The target was a C-methyltransferase domain-containing protein from the Cyanobacteriota/Melainabacteria group, possibly just one domain of it. The site consisted mainly of loops, bordered by helical residues, and the binder was a nanobody.

Target sequence: MIKGIKMQYFEEFLKKINFEKQLKKMAKVYKNKKILIYGAGSFYEVLHSNYDLSCLNIIGISDKNKTAGNVQTLYGYPAIKPGDIKKINPDVILVGLPDPIYLIEALKIDYSGIKIAPLVNKDRIEFLREILKI

Starting nanobody: QVQLVESGGGSVQAGGSLRLSCAASGSTFSTYAFGWYRQAPGKQRELVAAIFPNGVTIYADFVKGRFTISRDNAKNTVYLQMNSLKPEDTAVYYCKAFLPGRGVPPNADPYWGQGTQVTVSS

Numbering ran sequentially along each chain, not by an antibody scheme. All structures and binding outcomes were predictions, and none was checked by experiment.

Initially, the nanobody's CDR3 lay along target residues T73 to P78 and reached toward H48. CDR2 met the target's K34, I59, P78 and I88, while framework D61 formed a salt bridge with target K87. Each variant was built on the best design so far and compared with it.

## Variant 1: D109S

D109S, in CDR3, was computed to be strongly unfavorable. D109 had hydrogen-bonded to target T73, and with serine the nanobody could not be placed reliably. A shorter, uncharged side chain may have been a poor partner for the threonine.

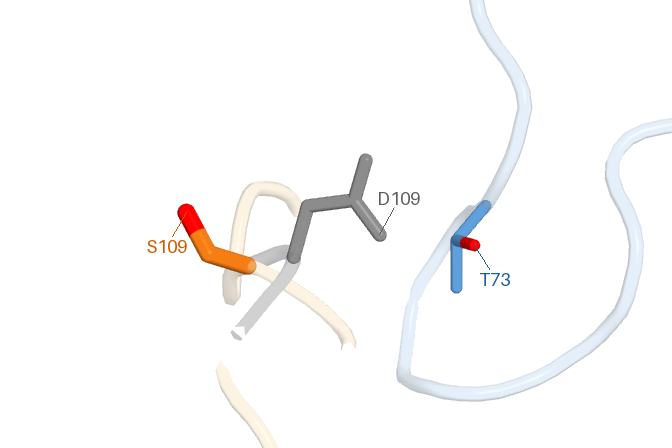
D109S beside target T73, with the old side chain gray, the new one orange and target residues blue. Throughout, dashed lines are the polar contacts of just the one model drawn; the description keeps to bonds found in a majority of the models.

## Variant 2: F98Y, L99I, R102I

Together, the CDR3 substitutions F98Y, L99I and R102I were computed to be very unfavorable. F98 had rested against target Y77 and P78, L99 had grazed G76, and R102 had engaged S49 to Y51. No dependable binding mode emerged, and blame could not be divided among the added hydroxyl and the two branched side chains.

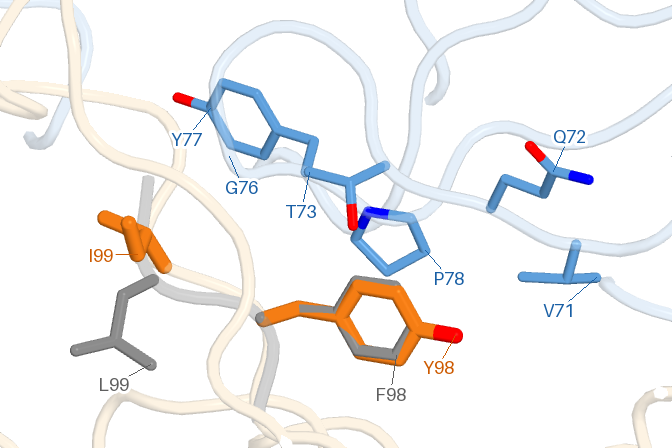
F98Y and L99I, laid onto the earlier pose, near target G76, Y77 and P78.

## Variant 3: R102S

On its own, R102S in CDR3 was computed to be highly unfavorable. Arginine had hydrogen-bonded to the target backbone at S49 and N50 and lain against those residues and Y51. Serine lacked that reach, and the placement became uncertain, suggesting that the starting loop relied on those contacts.

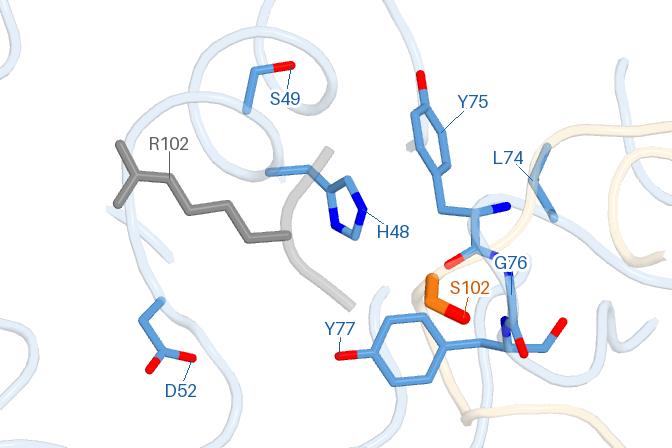
R102S, laid onto the earlier pose, near target H48, S49 and Y75.

## Variant 4: T31K, F52Y, P105G

Combining T31K in CDR1, F52Y in CDR2 and P105G in CDR3 was computed to be strongly unfavorable. T31 had made no lasting contact, F52 had sat against target I59 and P78, and P105 had brushed Y75. A hydroxyl on a nonpolar patch or a looser CDR3 could each have explained the unresolved binding mode.

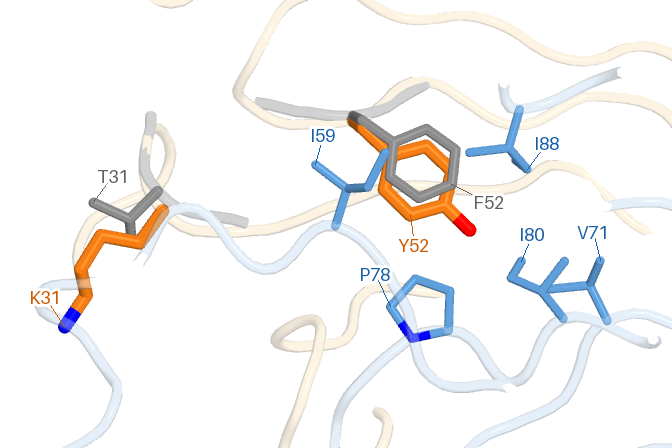
F52Y and T31K, laid onto the earlier pose, with target I59, P78 and I88.

## Variant 5: V104L

The computed effect of V104L, in CDR3, was very unfavorable. V104 had leaned on target Y75, whereas the leucine variant found no convincing placement. Both residues were hydrophobic, so leucine's extra length or different backbone preference may have mattered.

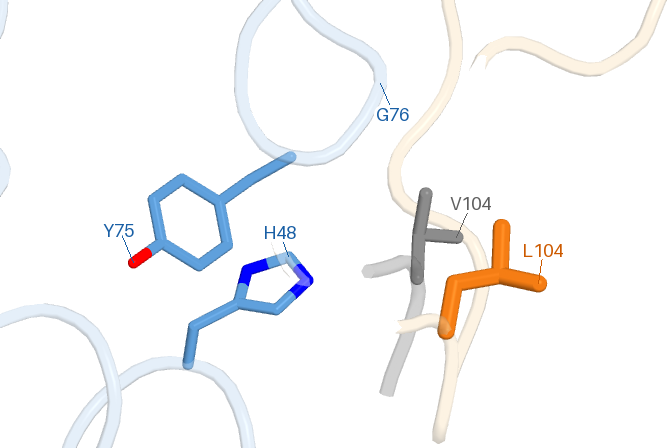
V104L near target H48, Y75 and G76.

## Variant 6: K96Q

K96Q, at the base of CDR3, was computed to be highly unfavorable. Lysine had hydrogen-bonded to target T73, and glutamine left the complex poorly defined. An amide could also donate hydrogen bonds, so lysine's reach or charge probably counted.

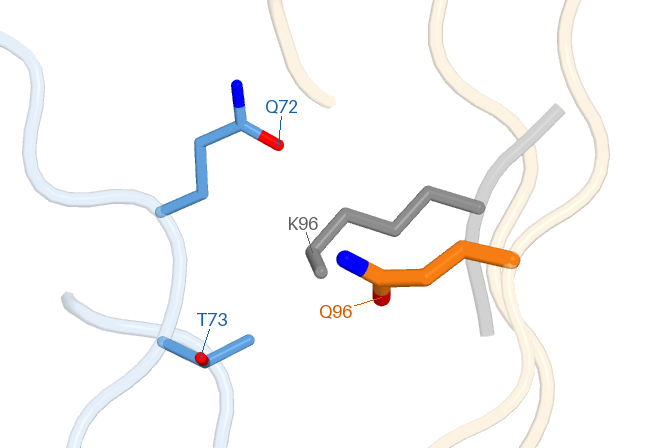
K96Q beside target Q72 and T73.

## Variant 7: T31K, R102S, N107D

T31K in CDR1, with R102S and N107D in CDR3, was computed to be favorable, and all three were carried forward. Positions 31 and 107 had no persistent target contact before or after. S102 gave up arginine's hydrogen bonds and only skimmed target H48, Y75 and G76.

The surrounding contacts rearranged. Binder G101 gained a backbone-to-backbone hydrogen bond with target Y75, and the backbones of G103 and T57 bonded to target H48 and K34, respectively. Meanwhile, binder P100 lost its packing with G76, V104 its packing with Y75, and P106 its backbone bond to Y75.

Because R102S alone had been unfavorable, its effect evidently depended on one or both companions, though their contacts did not show how.

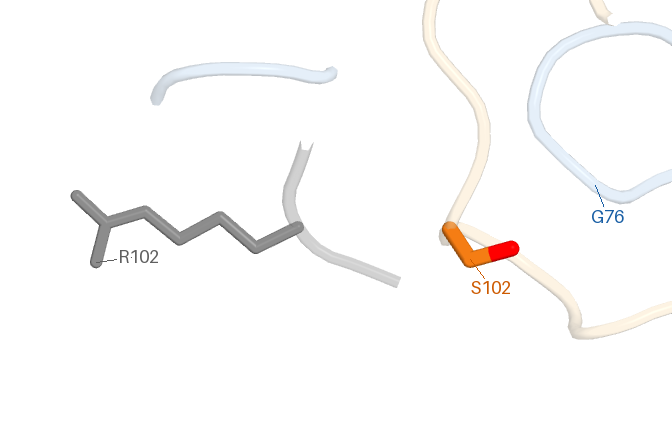
R102S near target G76, with the old binder laid onto the new pose.

## Variant 8: Y59H

Y59H, in CDR2, was computed to be favorable and was kept. Tyrosine had lightly touched target K87 and I88, while histidine brushed only K87. Binder framework residue L47 now settled against I88, so the smaller ring may have helped indirectly, by allowing a closer fit nearby.

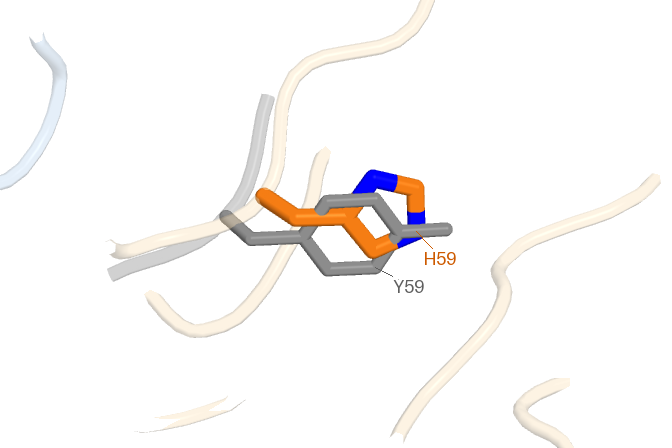
Y59H, with no target residue close enough to be drawn.

## Variant 9: D109P

Introducing D109P in CDR3 was computed to be strongly unfavorable. Proline could not reproduce aspartate's hydrogen bond to target T73, and no reliable complex was predicted. It also constrained the backbone, but the similar result with serine pointed to the missing carboxylate as the shared cause.

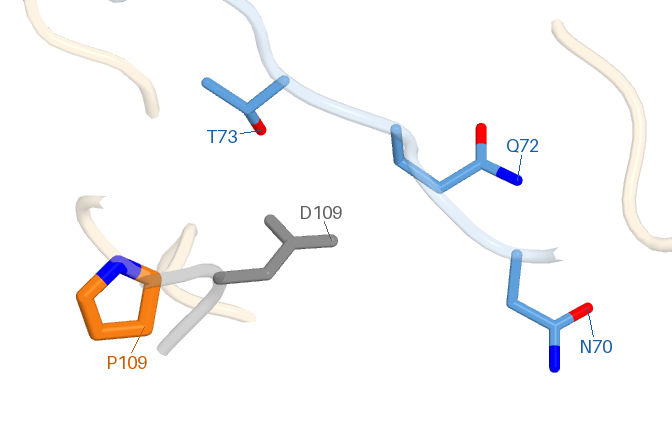
D109P, laid onto the earlier pose, near target N70, Q72 and T73.

## Variant 10: V56T

V56T, in CDR2, was computed to be favorable and joined the best design so far. Threonine preserved valine's contact with target K34 and added a hydrogen bond to N57. Swapping a methyl for a hydroxyl kept the branched shape while supplying a polar partner, which plausibly explained the gain.

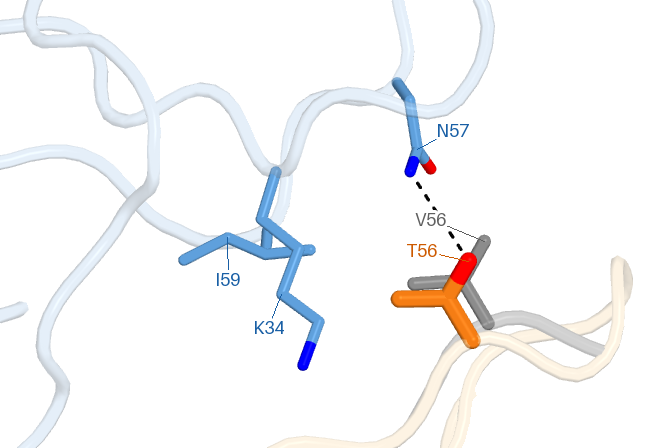
V56T among target K34, N57 and I59.

## Variant 11: S102T, V104T, D107S

As a group, S102T, V104T and D107S in CDR3 were computed to be unfavorable. By this stage, S102 and D107 both hydrogen-bonded to the backbone of target Y75. T102 kept its backbone bond and added another to G76, while T104 still grazed Y75 but no longer E45. S107 bonded to the T73 backbone instead of Y75. Losing aspartate's bond may have outweighed the added one, but no substitution was isolated.

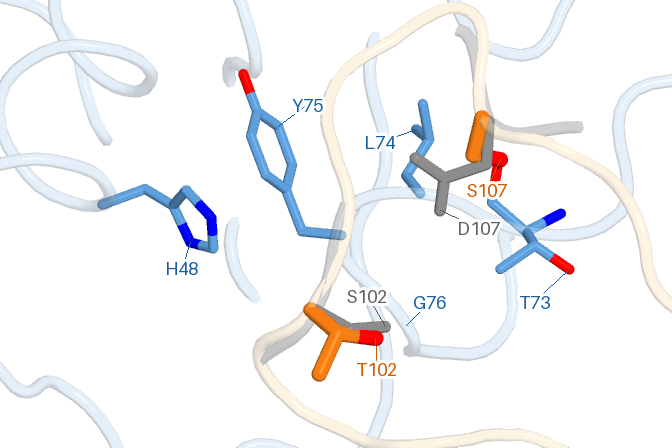
S102T and D107S near target H48 and T73 to G76.

## Variant 12: D107P

For D107P, in CDR3, the computed result was unfavorable. Aspartate's hydrogen bond to the target Y75 backbone disappeared, and proline made no sustained contact, although binder T56 gained packing against target N57. Together with the preceding variant, this suggested that a carboxylate was useful beside Y75.

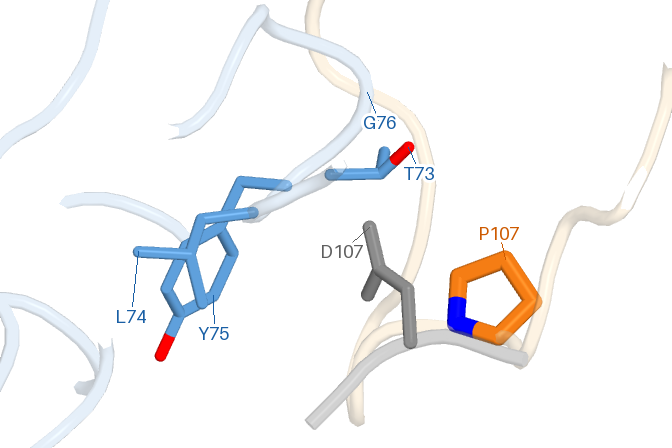
D107P near target T73, L74, Y75 and G76.

## Variant 13: G101N

G101N, in CDR3, was computed to be very unfavorable. Glycine's backbone had paired with that of target Y75, whereas asparagine held no stable contact. The nanobody shifted, and its K96 lost the bond to target T73. The close backbone approach probably required glycine's small size or flexibility.

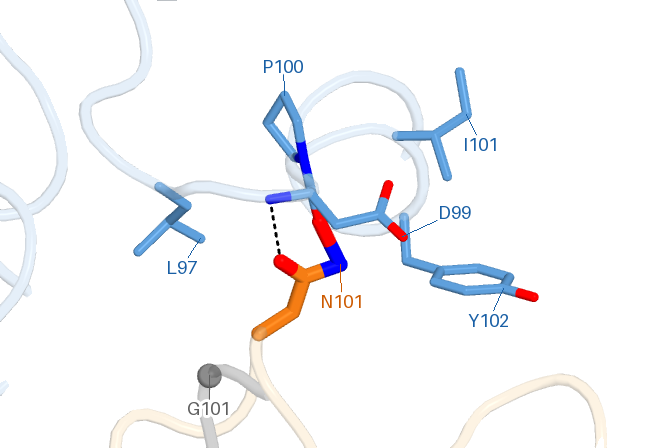
G101N near the target's L97, D99, P100, I101 and Y102, with the old binder laid onto the new pose.

## Variant 14: F98Q

The CDR3 substitution F98Q was computed to be highly unfavorable. Phenylalanine had covered target T73, G76, Y77 and P78, and glutamine left the nanobody without a trustworthy position. A flexible, polar side chain was probably a poor replacement for a flat hydrophobic ring on this surface.

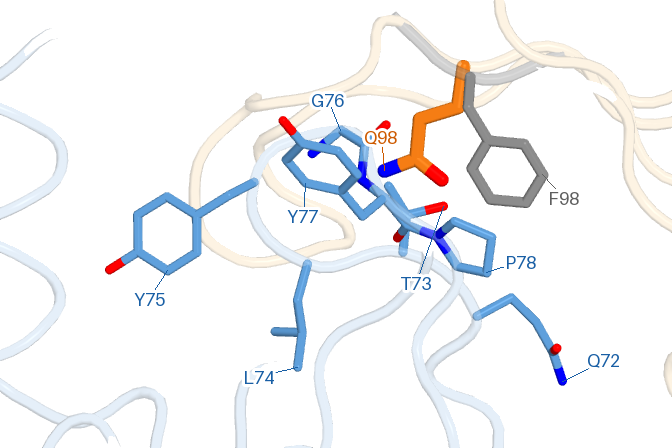
F98Q, laid onto the earlier pose, against target Q72 to P78.

## Variant 15: F52Y, F98N, P100F

F52Y in CDR2, with F98N and P100F in CDR3, was computed to be strongly unfavorable. Binder F52 and F98 had both contacted target P78, and P100 had rested on Y77. The variant, which could not be placed with confidence, made two hydrophobic contacts more polar and enlarged the third. F98N resembled the unfavorable F98Q, but individual effects remained unknown.

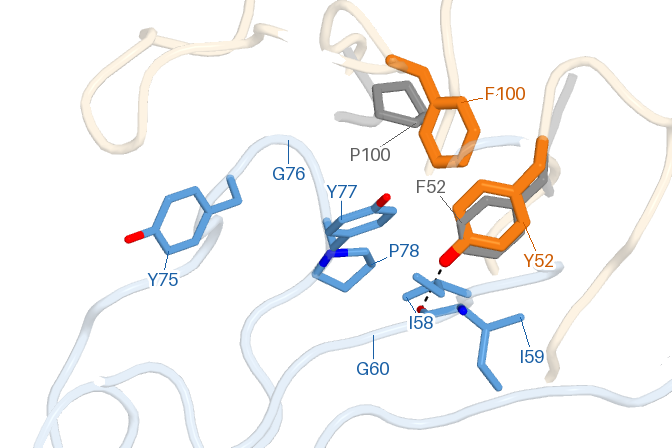
F52Y and P100F near target I59, Y75, Y77 and P78.

## Variant 16: I58V, F98W, G103T

With I58V in CDR2 and F98W and G103T in CDR3, the computed outcome was very unfavorable. I58 had nestled against target I59 and I88, F98 had spanned T73 and G76 to P78, and G103's backbone had bonded to H48. The binding mode became uncertain. Valine may have left a gap, tryptophan may have crowded the surface, or threonine may have distorted the loop.

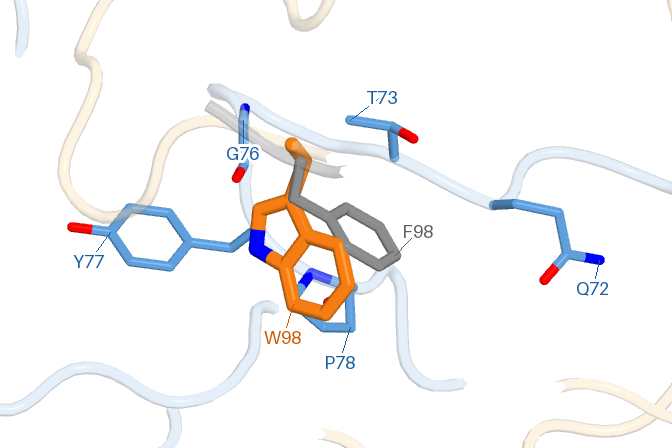
F98W, laid onto the earlier pose, near target T73, G76, Y77 and P78.

## What the predictions favored

The best design overall was variant 10, carrying T31K, V56T, Y59H, R102S and N107D. Its interface was modelled with confidence and computed to be far more favorable than the starting one.

Final nanobody: QVQLVESGGGSVQAGGSLRLSCAASGSTFSKYAFGWYRQAPGKQRELVAAIFPNGTTIHADFVKGRFTISRDNAKNTVYLQMNSLKPEDTAVYYCKAFLPGSGVPPDADPYWGQGTQVTVSS

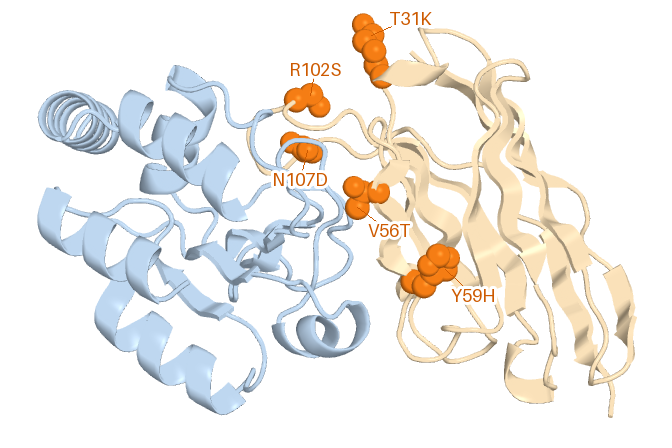
The final complex, with the target pale blue, the binder pale orange and side chains that differ from the start as orange spheres.

The predictions favored a hydrophobic center, with binder F98 across target T73 and G76 to P78, supported by F52, I58 and P100. Of these, only F98 was tested alone. Beside it, target T73 was best served by the charged pair of binder K96 and D109, and the Y75 backbone by a carboxylate at 107. Small CDR3 residues, G101, S102 and G103, offered backbone hydrogen bonds to target Y75 and H48.

At the edges, the predictions preferred threonine at binder position 56, against target K34 and N57, and histidine over tyrosine at 59. They argued against a polar replacement for F98, a side chain at 101, and losing the charge at 96, 107 or 109. In the starting loop they also disfavored leucine at 104 and serine at 102, the latter becoming acceptable when T31K and N107D accompanied it.